# A Nanobody on the Surface of an M1 Aminopeptidase

Let us begin with the surface our nanobody covers. It belongs to an M1 family aminopeptidase from Hymenobacter, and it is built of helices and short loops, with hydrophobic side chains lying among charged ones. Every structure and change in binding we discuss is predicted, not measured.

Here is the target: MTHKWWSSGSFNDYNDWLNEAFAVYSSLLYIRSAGDTATYNRVLAKHTAAAAGAPALIGFQKEKYDYPTYRRVVYSKGTVVLAALHQRLGNEKFLTLLAATAAQKTATTEAFLALVEQTTGAENRAWLLALLKH

Here is the starting nanobody: QVQLQESGGGLVQAGGSLRLSCAVSGSIFSIDDVGWYRQAPGKQREFVASIISDGRTFYRDSVKGRFTISRDNAKNTVYLQMNSLKPEDTAVYYCNAERIIDRYFLDTEEYWGQGTQVTVSS

Backbone model:
């Protein structure tokens, strides 16, 4: 279901986080909305642990790493970034951003950063860029 | 329970070739990622190559162009063809398999083989 909505990014480079992390986080939001906050918290904590010490998302070179490390970056680090952005923007702005991202079939990280700037301001773009490079 | 059996290791002269096999008990279709790691004496285990159920392959830079990973689904086996072998390729080679139960919730199972020795003489 969620991959039907999140399939615009490349499957062969770090822009794949626009597919995989968005699908993960959207699934977590659905689970929480259905009343299962315990599962939301547990799974987000697992992704947070998996993301710790992982390479930066922007500039990630798939060919230097094994597949589990690729998943730590494009699934887990990407999910943690989206959760942090959600907390920063608040629910209304974040869900509006998520809907706009899907509607425009956002395919690159730069296009997503531009959409964040357009919809939430330059300060939020700069903050997000620093997080994606970390 | 998934079990992995490596074979094909041995002693070979530099420039030579070996083919490692990893036989997966049960159906390889239940396994999402099968690959090879190696460990030389006194060194940390390092990634060599892997093949994913969707056909994507991953390679350590130092083996690209020399090693080829492939899978034969009918035989439940993954192969590592090692050409142009160098003394620095000397190590115990381990097959590793990962079954992803839920990739969104990070529910996975990991399996390791017993290892097969590859020795490349100069």

We number sequentially along each chain, without an antibody scheme. The binder's framework and CDR2 sit around target Tyr65, Asp66 and Tyr67, while CDR3 reaches across the helices bearing target Ile31, Lys46 and Arg71. Each variant is made from the best design so far, the parent sequence.

## 1. R56K/T57S/D107N

Binder Arg56 hydrogen-bonds to the backbone of target Phe11, while binder Thr57 and Asp107 only graze target Lys62 and Lys46, respectively. The modelled interaction is essentially unchanged, and we keep the parent sequence. The new Asn107 hydrogen-bonds to target Lys46, but Lys56 gives up the backbone bond and sits near the like charge of target Lys62. These effects may cancel.

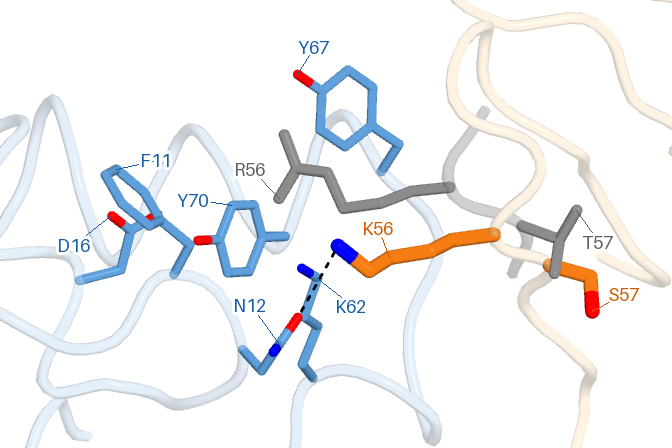
R56K/T57S near target Phe11 and Lys62, with old side chains gray, new ones orange and target residues blue. Dashes in these pictures mark polar contacts in a single prediction; only those that persist from model to model count as bonds in the text.

## 2. I52V

Binder Ile52 rests against target Tyr67. With valine here, predicted affinity holds level, and the substitution is not kept. Valine still reaches the same ring, which probably makes the missing carbon tolerable in this background.

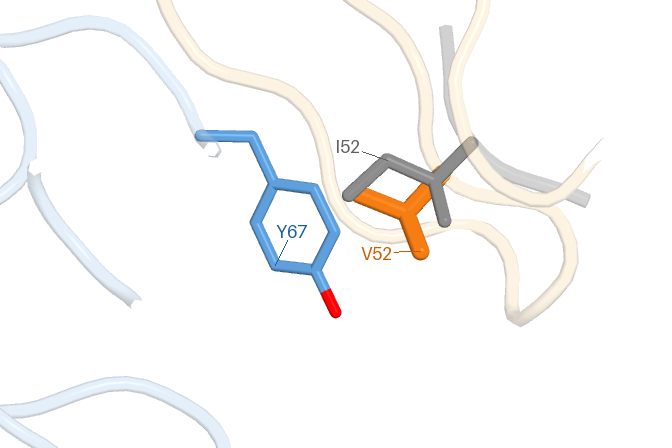
I52V beside target Tyr67.

## 3. S50E/L106Y/D107N

Binder Leu106 lies against target Lys46 and His47, its backbone hydrogen-bonded to that lysine. Binder Ser50 and Asp107 brush target Tyr67 and Lys46. The variant scores far below the parent sequence. It has no reliable placement on the target, so contacts cannot tell us why.

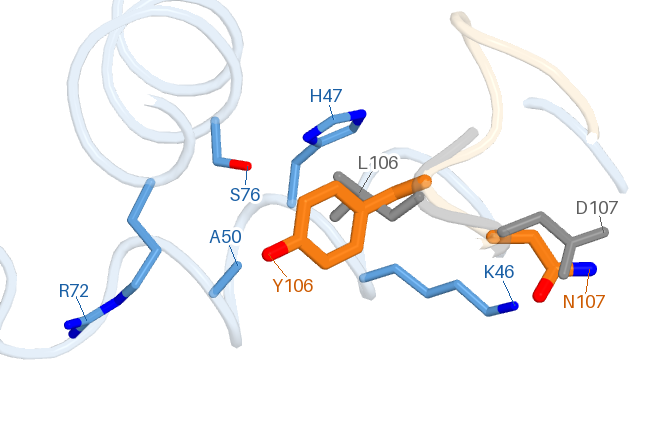
L106Y/D107N near target Lys46, His47 and Ala50.

## 4. R56H

We return to binder Arg56 and its bond to the backbone of target Phe11. Histidine comes out ahead in the prediction, and this becomes the parent sequence. Yet His56 makes no lasting contact, and binder Phe58 loses touch with target Tyr70. The contacts do not explain this gain.

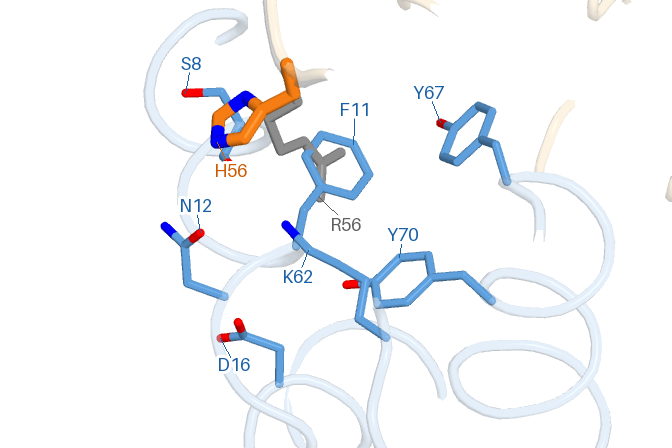
R56H near target Phe11, Asp16 and Lys62.

## 5. F105G

Binder Phe105 nestles among target Ile31, Thr39 and Val43, with a backbone hydrogen bond to target Lys46. The modelled interface deteriorates sharply, so phenylalanine stays. The nanobody shifts, leaving Gly105 just brushing target Arg71, and binder Arg103 lets go of target Tyr67 and Tyr75. Glycine probably both removes a hydrophobic anchor and loosens the loop.

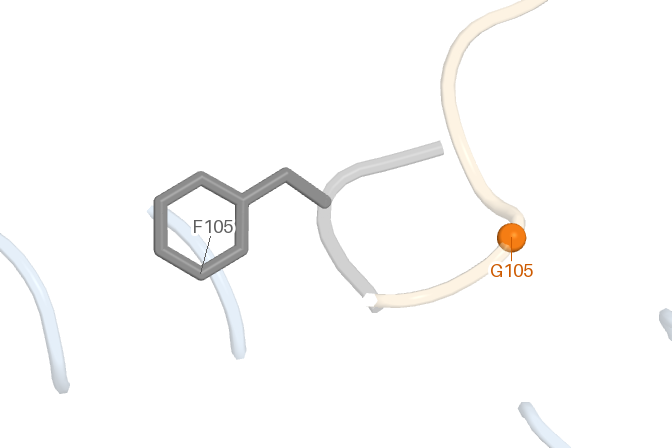
F105G, with the old binder laid onto the new pose and no target residue near enough to draw.

## 6. Y104W

In the current parent sequence, Tyr104 touches target Ala23, Val24 and Tyr75, and its backbone bonds to target His47. With tryptophan, the modelled interaction gets weaker, and we set the variant aside. Trp104 retains those contacts and adds target Ser27, but binder Arg103 loses its hydrogen bond to target Tyr67. Seated this way, the larger ring may disturb its neighbor.

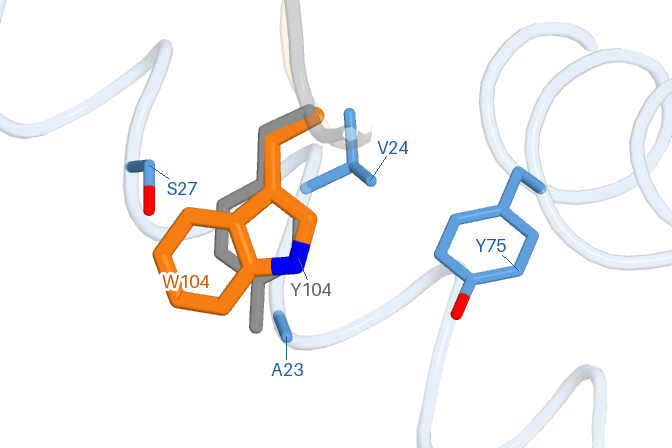
Y104W among target Ala23, Val24, Ser27 and Tyr75.

## 7. D33I/S53A/H56Y/Y104H

Binder Asp33 leans on target Tyr67, and binder Tyr104 on target Ala23, Val24 and Tyr75. The binder's Ser53 and His56 have no regular partners. Predicted affinity is much lower. No dependable complex emerges; a smaller, more polar ring at 104 may contribute, but we cannot separate the four substitutions.

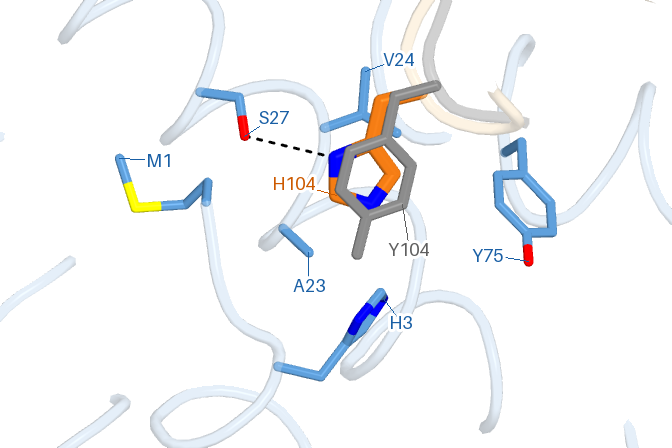
Y104H near target Ala23, Val24 and Tyr75.

## 8. I52V

Binder Ile52 still contacts target Tyr67, now with His56 in the parent sequence. The variant comes out behind in the prediction. Val52 keeps that contact, and binder Phe58 even regains target Tyr70, so the contacts offer no clear cause. The cost of this trim apparently depends on the surrounding sequence.

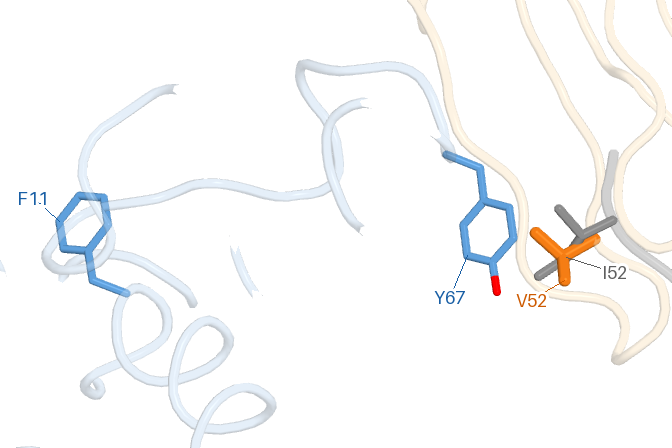
I52V with target Phe11 and Tyr67.

## 9. S53Q/D54G/F58H/Y104F

Binder Phe58 lies against target Lys62 and Tyr67, and binder Tyr104 against target Ala23, Val24 and Tyr75. Neither Ser53 nor Asp54 engages the target consistently. This combination scores well below the parent sequence, a large drop that leaves its binding mode uncertain. Altering an aromatic contact in both CDR2 and CDR3 may be too much, though glycine could also unsettle CDR2.

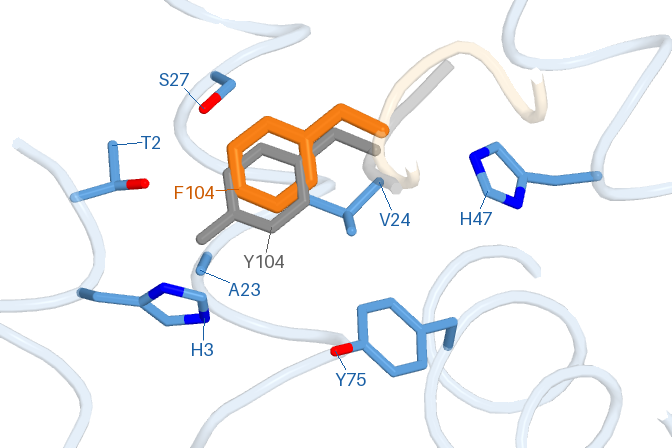
Y104F near target Val24, His47 and Tyr75.

## 10. H56R/Y59I/Y104W

Binder His56 has no stable partner, Tyr59 skims target Glu63, and Tyr104 remains on target Ala23, Val24 and Tyr75. The modelled interface improves, and all three substitutions enter the parent sequence.

The restored Arg56 lies against target Phe11, bonds to its backbone and forms a salt bridge with target Asp16. Trp104 now settles among target Val24, Ser27, Leu28, Ile31 and Val43, a mostly hydrophobic patch suited to a broad ring. Binder Phe105 trades target Ile31 for Arg71, while binder Thr57 and Phe58 pick up target Lys62 and Tyr70. Binder Arg103 releases target Tyr67 and Tyr75.

Notice that Arg56 and Trp104 each scored below the alternative when compared singly. The tryptophan's different seating may matter here, but the credit belongs to the combination.

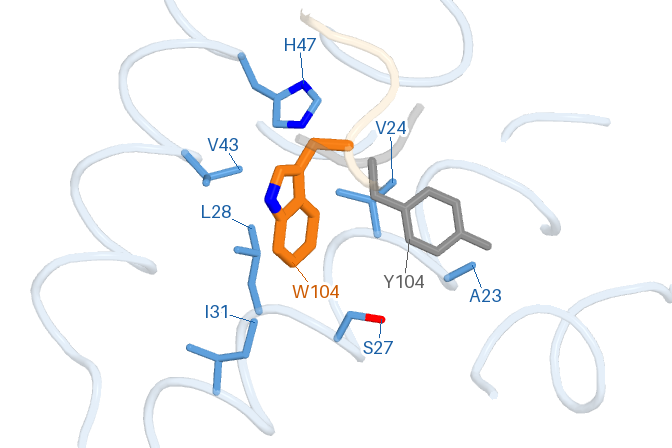
Y104W among target Val24, Leu28, Ile31 and Val43.

## 11. F58M/W104R/T108D

Binder Phe58 contacts target Lys62, Tyr67 and Tyr70, Trp104 fills the hydrophobic patch, and Thr108 grazes target Arg71. The modelled interaction gets far weaker. We have no trustworthy structure to inspect, but charged arginine is plausibly a poor match for that patch.

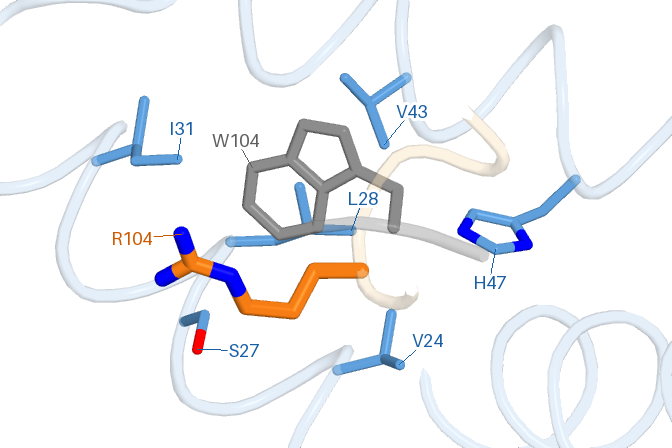
W104R near target Val24, Leu28, Ile31 and Val43.

## 12. F58Y/E98D/W104Q

Here the same two binder rings, with the same partners, change alongside Glu98, which forms a salt bridge with target Arg71. The variant falls far behind in the prediction and finds no convincing pose. Glutamine offers less hydrophobic surface and aspartate has a shorter reach, but either explanation is conjecture.

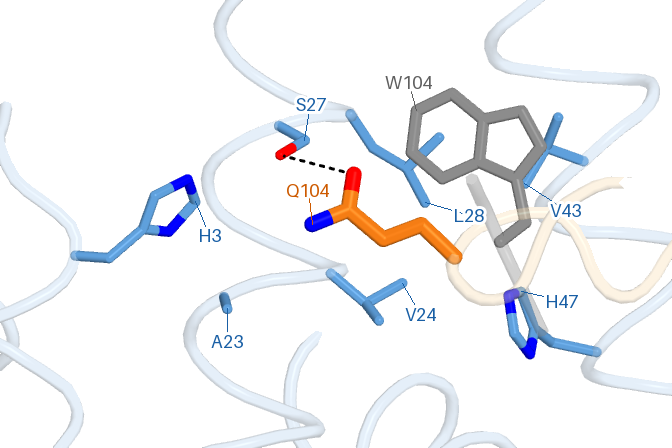
W104Q near target Val24, Leu28 and Val43.

## 13. R56A/F58G/I100V

Binder Arg56 holds target Phe11 and Asp16, Phe58 meets target Lys62, Tyr67 and Tyr70, and Ile100 rests on target Arg71. Predicted affinity is far lower. Ala56 loses its partners, Gly58 and Val100 make only glancing contacts, and the nanobody shifts. New contacts, including a salt bridge from binder Asp33 to target Arg71, apparently cannot replace what the larger side chains supplied.

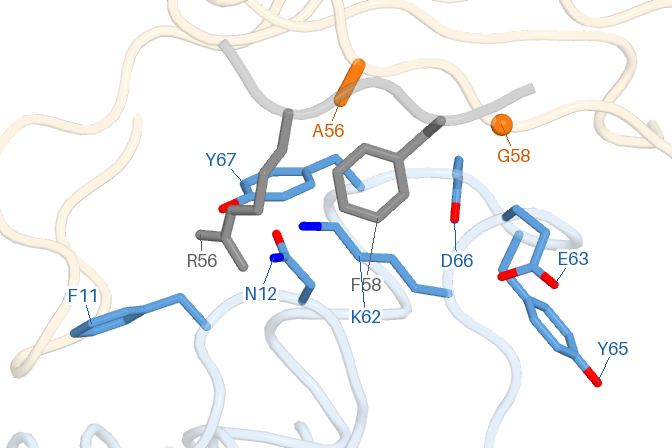
R56A/F58G near target Phe11, Lys62 and Tyr67.

## 14. D33E/R56I/I59L

Binder Asp33 touches target Tyr67, Arg56 engages target Phe11 and Asp16, and Ile59 skims target Glu63. The modelled interface deteriorates greatly. Glu33 and Leu59 behave much like their predecessors, but Ile56 scarcely reaches target Asn12 and Lys62, and binder Phe105 leaves target Arg71. Losing arginine's polar contacts is a plausible cause in this background, although histidine did without them earlier.

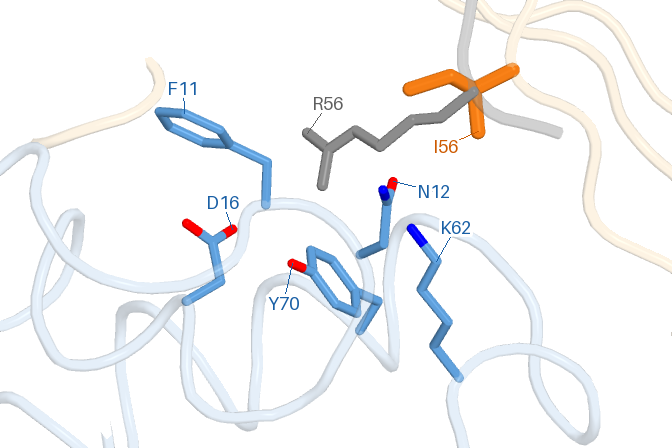
R56I near target Phe11, Asn12, Asp16 and Lys62.

## 15. I52V/I59P/R103Q

Binder Ile52 sits on target Tyr67, while Ile59 lightly touches target Glu63, and Arg103 target Ser27 and Ile31. The variant scores below the parent sequence. Val52 and Pro59 keep similar contacts, and Gln103 has no persistent one. The binder's framework gains links to target Glu63, but its Tyr37 loses a hydrogen bond to target Asp66, and binder Phe105 leaves target Arg71. Those losses may outweigh the gains.

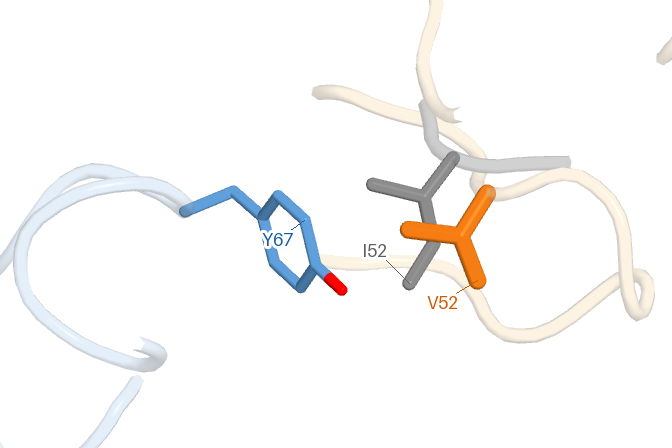
I52V next to target Tyr67.

## 16. D33N/I101L/R103P/E110Q

Binder Asp33 contacts target Tyr67, Arg103 grazes target Ser27 and Ile31, and Ile101 and Glu110 have no firm hold on the target. The modelled interaction gets stronger, and we carry all four substitutions forward.

Asn33 stays on target Tyr67, and the other three make no lasting contact. Binder Trp104, however, now hydrogen-bonds to target Ser27 instead of simply resting against it, and also reaches target Thr39. Proline may stiffen the loop beside the tryptophan, but no variant isolates that effect.

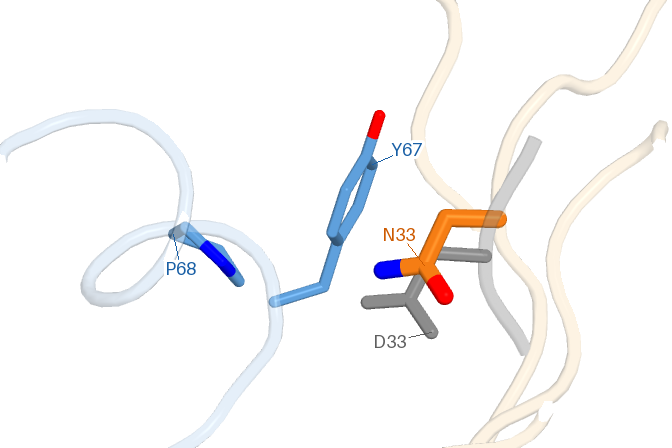
D33N beside target Tyr67 and Pro68.

## The resulting design and the target's preferences

That last variant is our best overall, with a predicted affinity far higher than the starting nanobody's. It carries D33N/Y59I/I101L/R103P/Y104W/E110Q, and position 56 is arginine once again.

Here is its sequence: QVQLQESGGGLVQAGGSLRLSCAVSGSIFSIDNVGWYRQAPGKQREFVASIISDGRTFIRDSVKGRFTISRDNAKNTVYLQMNSLKPEDTAVYYCNAERILDPWFLDTEQYWGQGTQVTVSS

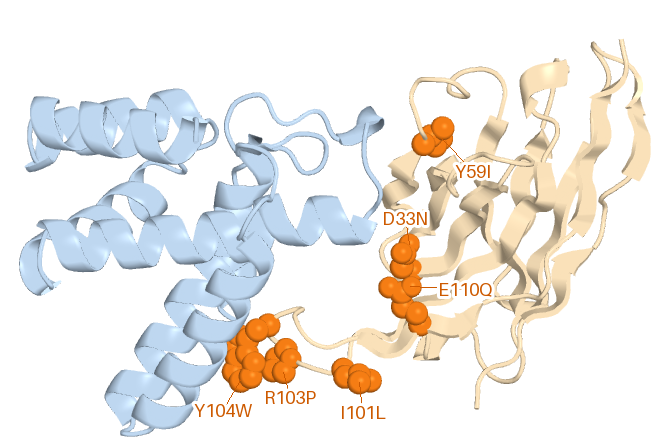
The whole final complex, with the target pale blue, the binder pale orange and side chains that differ from the start as orange spheres.

So what does this target want? In CDR3, the predictions favor two large aromatic residues: Trp104 against target Leu28, Ile31, Thr39 and Val43, with a hydrogen bond to Ser27, and Phe105 against target Arg71 and Tyr75. Tryptophan's advantage appears only alongside other substitutions. Nearby, the target's basic residues each receive an acidic and an aliphatic partner: binder Glu98 and Ile100 for Arg71, and binder Asp107 and Leu106 for Lys46.

Around target Tyr67, the favored design places Asn33, a full-length Ile52 and an aromatic Phe58, while framework Tyr37 and Phe47 cover the adjoining target loop. Binder Arg56 reaches target Phe11 and the acidic Asp16 and Glu20, though histidine scored above it in an earlier background. Framework Arg60 and Asp61 extend the interface to target Glu63 and Lys64.

The predictions argue against glycine at binder position 105, and offer no reward for valine at 52. More tentatively, because these substitutions came in groups, they discourage smaller or charged residues at 104, replacing Phe58, and alanine or isoleucine at 56. They favor keeping the aromatic anchors, matching the charges around them, and judging each substitution in the sequence that will carry it.